# Nanobody substitutions against a Proteocatella CinA family protein

Target, a CinA family protein from Proteocatella: MENANIKIVEMLKKRGMTLAIAESLTGGLVSSAICGVPGASEVLLEGVVSYTDESKITRLGVRRETLEIHTSVSSQTAAEMAEGVRKNLGADIGISTTGVAGPGEADENGNPRGLVYVGLSSGNETSVSRHMFDGTRNAIREQAKDICLERLYEILYEKERKNND

Starting nanobody, numbered sequentially along its chain: QVQLQESGGGLVQAGGSLRLSCAVSGSNFSTAILGWYRQAPGKQREFVASINSGGRTYYRDSVKGRFTISRDNAKNTVYLQMNSLKPEDTAVYYCNAMFQSRRNPNIEYSYWGQGTQVTVSS

Predicted starting complex, target first:
């Protein structure tokens, strides 16, 4: 069982903060990791699997222009996914992931297999990290899930450190 | 912590002008990509204009020729000069600043201001 997911739920509960998750290539792995922790229902407002461009637009408010200019696998799309899922139900934190898991060496827009973006929206800040992973389709999806949890843990840890000053 | 503070919004008659300002603190302003977005009631936030660190500008088609984005690196401030205002320009206008991490170029950060209301009456 992932230790990061337990710590994330505990830190969110302690602060009375809520989380929303938007997933593409991970297909629910991030939401599932959070849901596996007792007490997750107090903090997780929703997990959205937005597997198509139209779903990203209609469910998360990703702009059609962003998808046309930058594709679904881009820092701009990841940022809008995180911001959009956060806004849907008024969560304190929104996290997103989008990327190319394979099996081909690239998607139809030329984005290479293993390219993954993770977006994170909290307060007035949105951050996006870019990653290149190796492995099979499901190995890439698992690595993307792991990095989402690590990024979320890092943000929560930084908030705790600053508040204790 | 990066903070953005918009000002200059208000009520103006159609055909009028306003100048929005956004003061940015807690960052290296000269390296940022700066932008203005707006959100009308019941609509999604939409891009209005941006200016990169080299001074190149980009505009939403519906504001080209009427709006001008500029930056003053000495004052850490980005501006939006809005001329020939129309009722459809009525919205809350948000400042955005985006930075690429120098220590890890794979990470980007962006920050939002609180917004300033612009209301254009017919």
């Amino acid at each position: 069982m992932e230790n990061a997911n337990i710590k994330i739920v505990e830190m969110l509960k302690k602060r009375g903060m809520t989380l929303a998750i938007a997933e593409s290539l991970t297909g629910g792995l991030v939401s599932s990791a959070i849901c596996g922790v007792p007490g997750a229902s107090e903090v997780l407002l929703e997990g959205v699997v937005s597997y198509t461009d139209e779903s990203k637009i209609t469910r998360l408010g990703v702009r059609r222009e962003t998808l046309e200019i930058h594709t679904s696998v881009s820092s701009q799309t990841a940022a809008e996914m995180a911001e959009g899922v956060r806004k849907n139900l008024g969560a304190d934190i929104g996290i997103s992931t989008t990327g190319v898991a394979g099996p081909g060496e690239a998607d139809e827009n030329g984005n290479p297999r293993g390219l993954v973006y993770v977006g994170l929206s909290s307060g007035n800040e949105t951050s996006v990290s870019r990653h290149m992973f190796d492995g099979t389709r499901n190995a890439i999806r698992e690595q993307a899930k792991d990095i989402c949890l690590e990024r979320l843990y890092e943000i929560l840890y930084e908030k705790e450190r600053k508040n204790n000053d | 912590q990066v903070q953005l503070q918009e000002s200059g919004g208000g009520l103006v008659q159609a055909g009028g002008s306003l100048r929005l300002s956004c003061a940015v603190s807690g960052s290296n302003f000269s390296t940022a990509i700066l932008g203005w977005y707006r959100q009308a009631p019941g609509k999604q936030r939409e891009f209005v204009a941006s200016i990169n660190s080299g001074g190149r500008t980009y505009y939403r088609d519906s504001v080209k020729g009427r709006f001008t984005i500029s930056r003053d690196n000495a004052k850490n401030t980005v501006y939006l000069q809005m001329n020939s205002l129309k009722p459809e320009d009525t919205a809350v206008y948000y400042c955005n600043a985006m930075f690429q991490s120098r220590r890890n170029p794979n990470i980007e950060y962006s920050y939002w201001g609180q917004g300033t209301q612009v209301t254009v009456s017919s």

All structures and outcomes here were computed from a structural model and remain unverified by measurement.

## CDR3 and the target strand

The first design carried S110D in the binder's CDR3, where S110 formed a backbone hydrogen bond with target T126. The predicted consequence was much weaker binding, and the starting sequence remained the working design. No reliable pose emerged. Aspartate may have been repelled by the target's nearby E83.

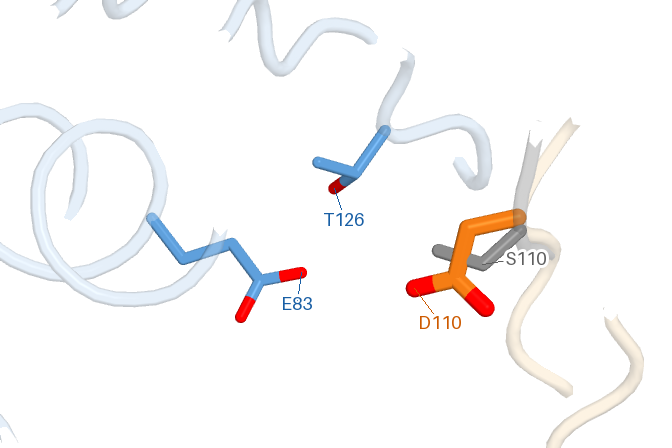
S110D overlaid on the earlier pose near target E83 and T126, with the old side chain gray, the new one orange and target residues blue. These views use one predicted model apiece and draw its polar contacts as dashes; some don't hold up in repeat predictions, and the text doesn't count them.

Next came N106Q+Y111S. Binder N106 lay against target R130 and paired with its backbone, while binder Y111 packed against target N124 and E125 and hydrogen-bonded to the latter. With both substitutions, the modelled binder held the target far less firmly, and the pair was dropped. The complex could not be placed with confidence. Removing the tyrosine ring was a plausible cause, though the two effects could not be separated.

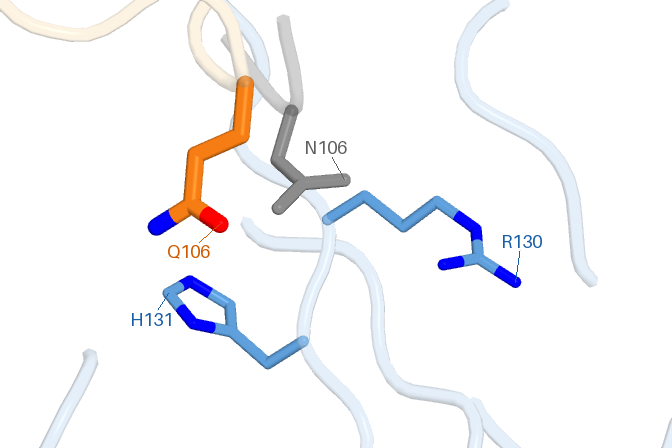
N106Q beside target R130 and H131.

In I107L+E108F, leucine replaced an isoleucine resting on target S129, and phenylalanine replaced a glutamate that hydrogen-bonded to target S75 and the V128 backbone. If adopted, this variant was expected only to match the working design, which therefore stayed. L107 still met S129, and F108 kept the backbone bond while covering target S75, V128 and R130. The pose shifted: binder F47, Y58 and M98 gained contacts, binder V2 and Q44 lost hydrogen bonds, and binder Y109 left target E125. Gains and losses apparently cancelled.

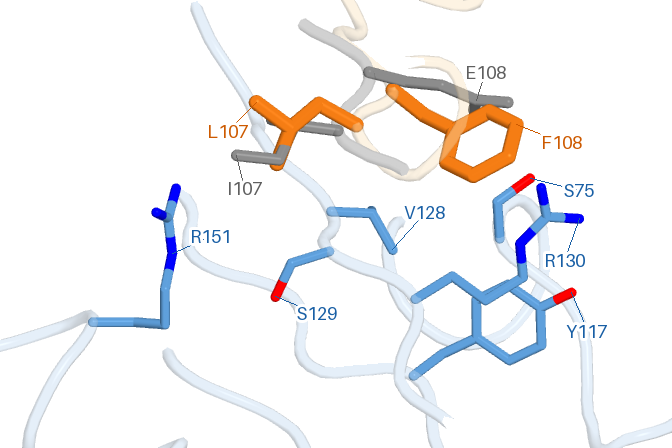
I107L+E108F among target S75, V128, S129 and R130.

## Around target E125 and V128

Y109H changed a binder tyrosine that lay across target E125 and S127. In our computational screen, it was predicted to weaken binding and was set aside. Histidine retained the S127 contact but traded packing on E125 for a hydrogen bond, and binder Q44 lost its bond to the target G61 backbone. The broader ring probably served this surface better than an added polar contact.

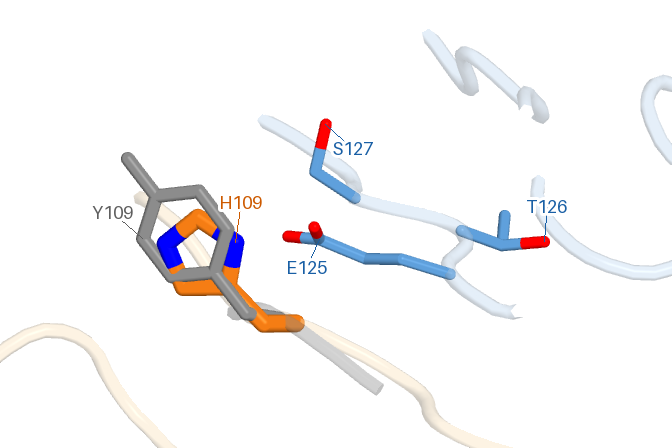
Y109H facing target E125, T126 and S127.

E108W+Y109H altered both the binder glutamate bonded to target S75 and V128 and the tyrosine over target E125 and S127. Computed against the working design, the outcome was strongly negative for binding, and neither substitution was kept. There was no dependable pose to inspect. Since Y109H alone had cost less, tryptophan probably added to the penalty, perhaps through its bulk.

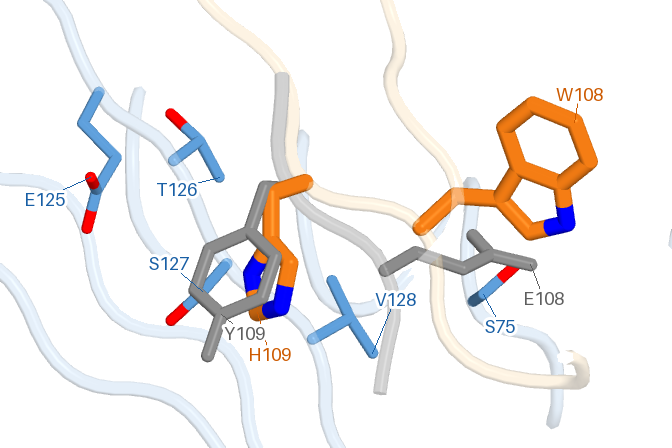
E108W+Y109H overlaid on the earlier pose, near target S75, E125, S127 and V128.

Y111K put a positive charge in place of the binder ring that contacted target N124 and E125. Its predicted affinity for the target worsened, so tyrosine stayed. Lysine still lay against both residues but made no hydrogen bond to E125. Binder Y37 and F47 reached target R63, while binder V2 and Q44 lost their hydrogen bonds. A flexible chain may have steadied this end of the interface less well than a ring.

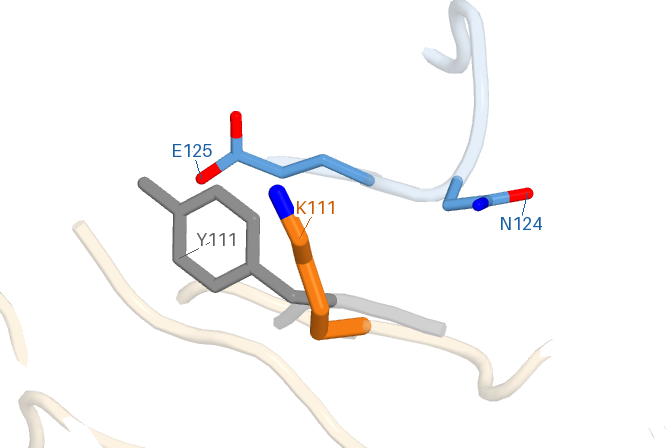
Y111K next to target N124 and E125.

E108L+Y111T replaced two binder side chains that made hydrogen bonds, one to target S75 and the other to target E125. Sharply weakened binding was the computed consequence, and the working design stood. The model found no convincing arrangement of the complex. Giving up both bonds and the ring at once may have been too much, but neither substitution was tested alone.

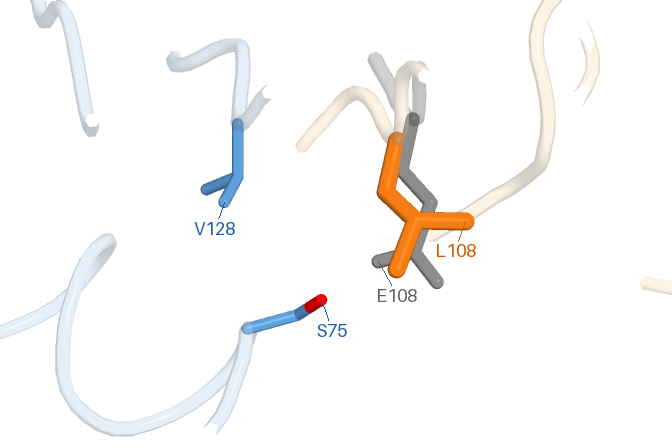
E108L near target S75 and V128.

Y111D placed an acid where the binder tyrosine had met target N124 and E125. With it, the binder was predicted to hold the target much less firmly, and it was discarded. Its pose was too uncertain to read. Aspartate offered little packing surface and would have brought a negative charge close to E125, both likely liabilities.

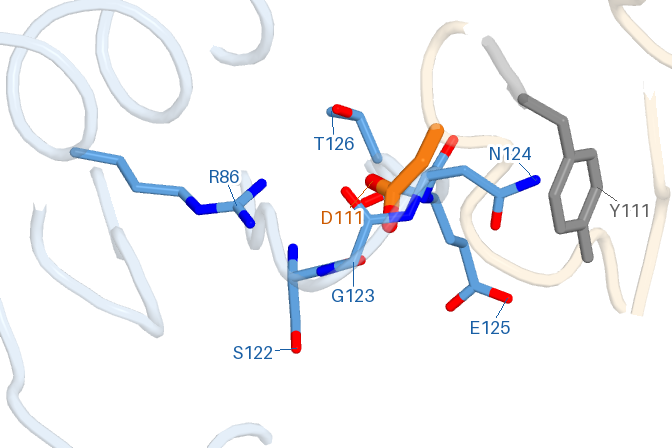
Y111D overlaid on the earlier pose, near target R86, N124, E125 and T126.

## Between the target's helix and strand

S110F enlarged a binder residue whose only contact was its backbone bond to target T126. The prediction was that the working design would be far outperformed as a binder, so S110F was carried forward. Phenylalanine kept that bond and packed against target S75 and A79 on a helix and V128 on the strand. In the binder's framework, Y37 gained contact with target R63, and Q44 and F47 gained hydrogen bonds to target R64 and E65. The ring probably filled a partly hydrophobic space that serine had left open, helping the framework settle against the target.

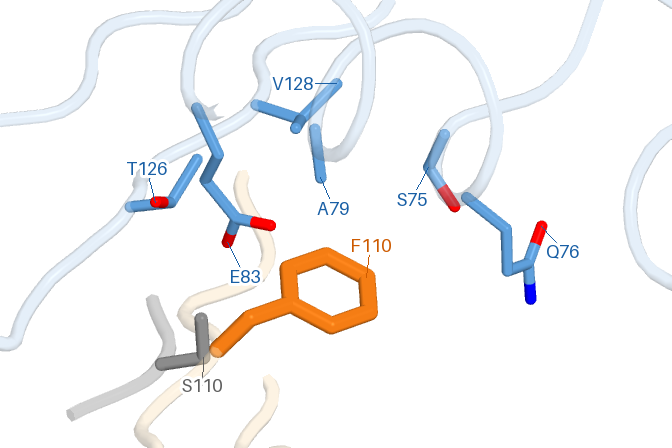
S110F among target S75, Q76, A79, E83, T126 and V128.

On this new background, I107L+F110A changed the binder's contact with target S129 and removed the ring from target S75, A79 and V128. Our screen predicted much weaker binding, and the pair was rejected. L107 still touched S129, but A110 retained only the backbone bond, and the three new framework contacts disappeared. This pointed toward the missing ring, although alanine was not tested alone.

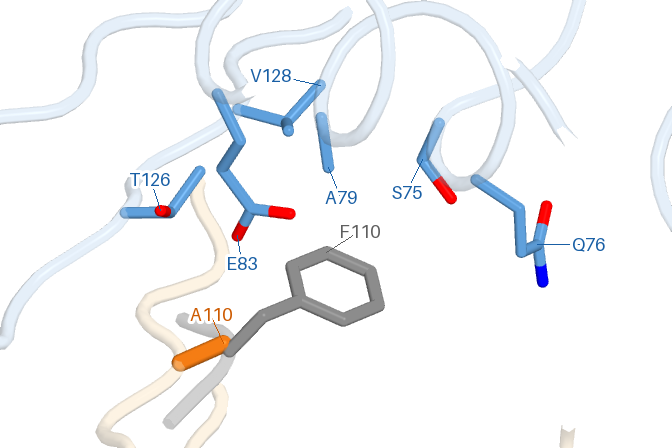
F110A near target S75, A79, T126 and V128.

F110K exchanged the same ring, seated on target S75, A79 and V128, for a long, charged side chain. Relative to the working design, the computed outcome was heavily negative for binding, and F110 was retained. Lysine formed a salt bridge with target E83 and lay along T126, keeping the backbone bond. The ring's packing and the three framework contacts were lost, however, and a charge pair apparently could not replace them.

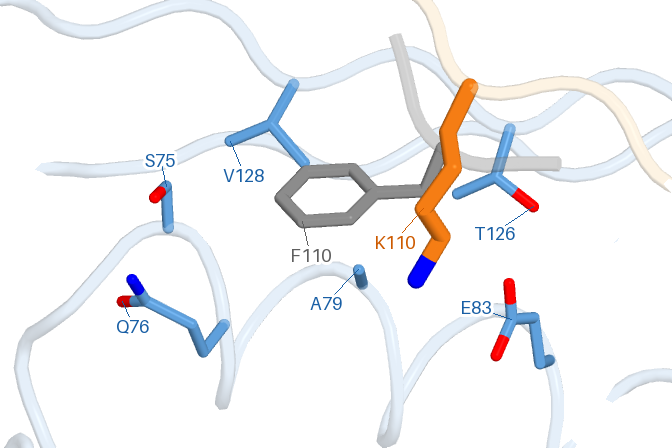
F110K near target A79, E83, T126 and V128.

Y111K was then tried with F110 present, again replacing the binder tyrosine on target N124 and E125. Modelled affinity declined, and the substitution was not kept. This time lysine formed a salt bridge with E125, but it left N124, and binder V2 and Q44 lost hydrogen bonds. Even a complementary charge seemed worth less than tyrosine's combination of packing and hydrogen bonding.

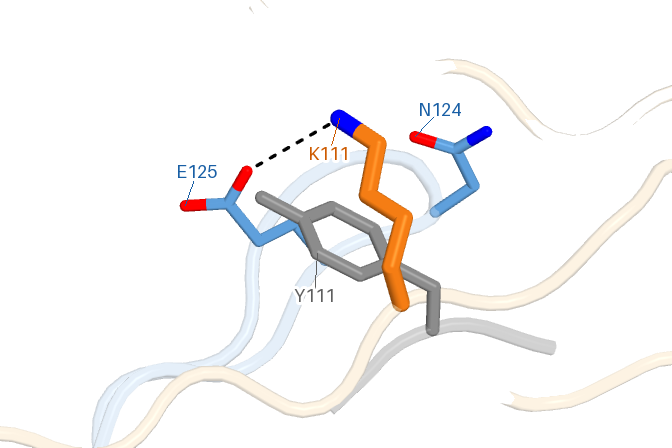
Y111K beside target N124 and E125.

## CDR1 and CDR2

N28V+Y58K changed one binder residue in CDR1 and one in CDR2, neither in steady contact with the target. The predicted consequence was stronger binding, and both entered the working design. Neither V28 nor K58 made a steady contact either, so the contacts did not explain the gain, and it could not be assigned to one substitution.

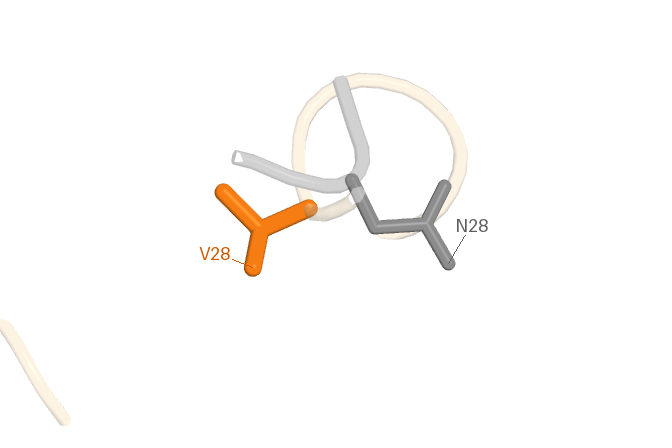
N28V, with no target residue close enough to be drawn.

## CDR3 backbone and side chains

F110P replaced the binder ring, which now also touched target Q76 alongside S75, A79 and V128, at a position paired with the target T126 backbone. With proline, the binder's predicted hold on the target was far looser, so it was dropped. No trustworthy pose was obtained. Proline lacks a backbone NH and restricts the chain, so it probably disrupted strand pairing as well as removing the aromatic packing.

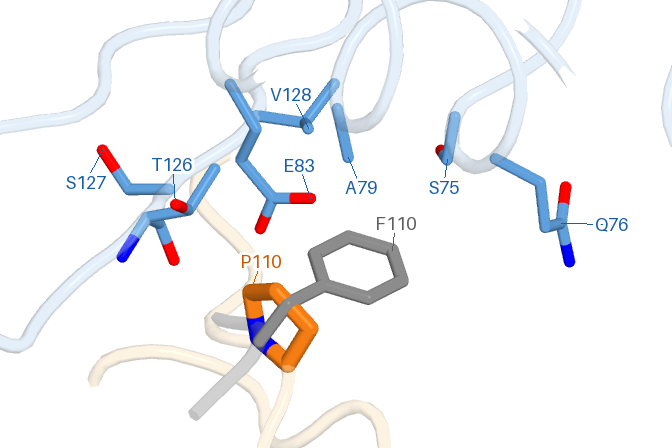
F110P near target S75, Q76, A79, T126 and V128.

I107A+Y109N shortened the binder side chains resting on target S129 and on target E125 and S127. Had it gone ahead, the working design would have been much the better binder by prediction, so it was declined. Both new residues only grazed the strand. Binder F110 gained target T126 but lost Q76, and binder Y111 lost its packing on target N124. Reduced coverage of the strand likely loosened the neighbouring contacts too.

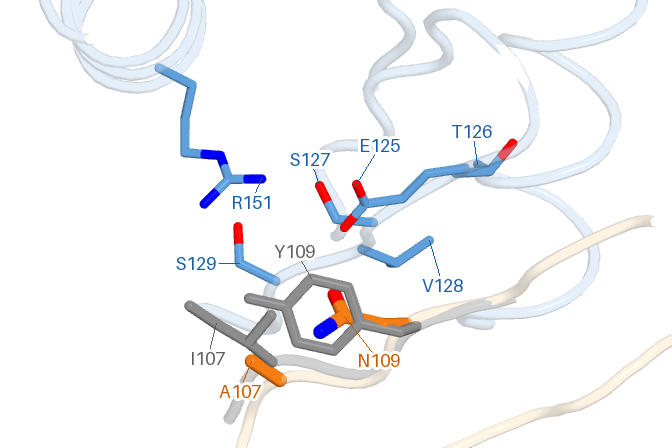
I107A+Y109N along target E125 to S129.

M98Q+F110N changed a binder methionine that only brushed target Q76, together with the ring on target S75, Q76, A79 and V128. In the screen, the pair was predicted to weaken binding and was not adopted. Q98 made no steady contact, N110 kept only the backbone bond to target T126, and binder Y37 left target R63. Lost ring packing was the likely cost, though the contacts did not explain why it was milder than with I107L+F110A.

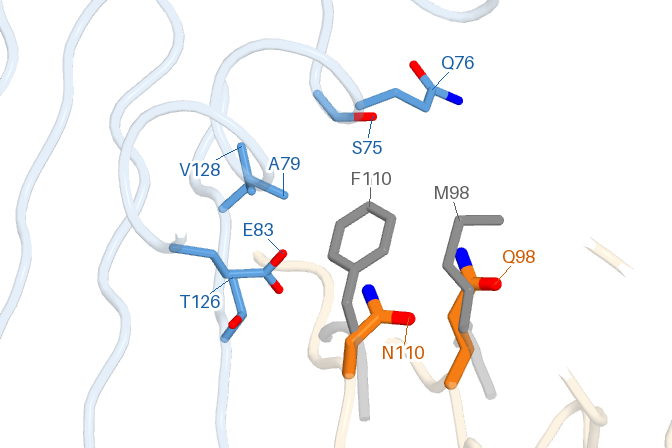
M98Q+F110N near target S75, Q76, A79 and V128.

## What the target wants from a binder

The best design carried N28V+Y58K+S110F. It was predicted to bind far better than the starting nanobody, with a confidently modelled interface.

Final sequence: QVQLQESGGGLVQAGGSLRLSCAVSGSVFSTAILGWYRQAPGKQREFVASINSGGRTKYRDSVKGRFTISRDNAKNTVYLQMNSLKPEDTAVYYCNAMFQSRRNPNIEYFYWGQGTQVTVSS

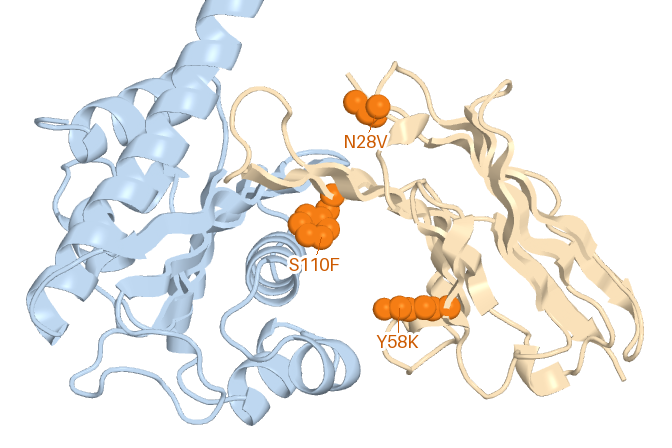
The final complex, with the target pale blue, the binder pale orange and the side chains that differ from the start as orange spheres.

The predictions favored a binder strand running antiparallel to the target's, with backbone bonds from binder positions 106, 108, 110 and 112 to target R130, V128, T126 and N124. Framework residues extended this core: binder W112 hydrogen-bonded to target E83, and binder Y37, Q44 and R60 engaged target G61 to E65.

At binder position 110, the predictions favored a hydrophobic ring bridging the target's helix and strand, with phenylalanine the best residue tried. They favored tyrosine at 109 and 111, covering target N124, E125 and S127. Positions 107 and 108 accepted leucine and phenylalanine together, without gain. V28 and K58 were worth keeping as a pair, for reasons the contacts did not reveal.

The models argued against small or charged residues at 110 and 111, proline at 110, and smaller side chains at 109. Above all, they favored keeping aromatic packing over trading it for a hydrogen bond or salt bridge to target E83 or E125.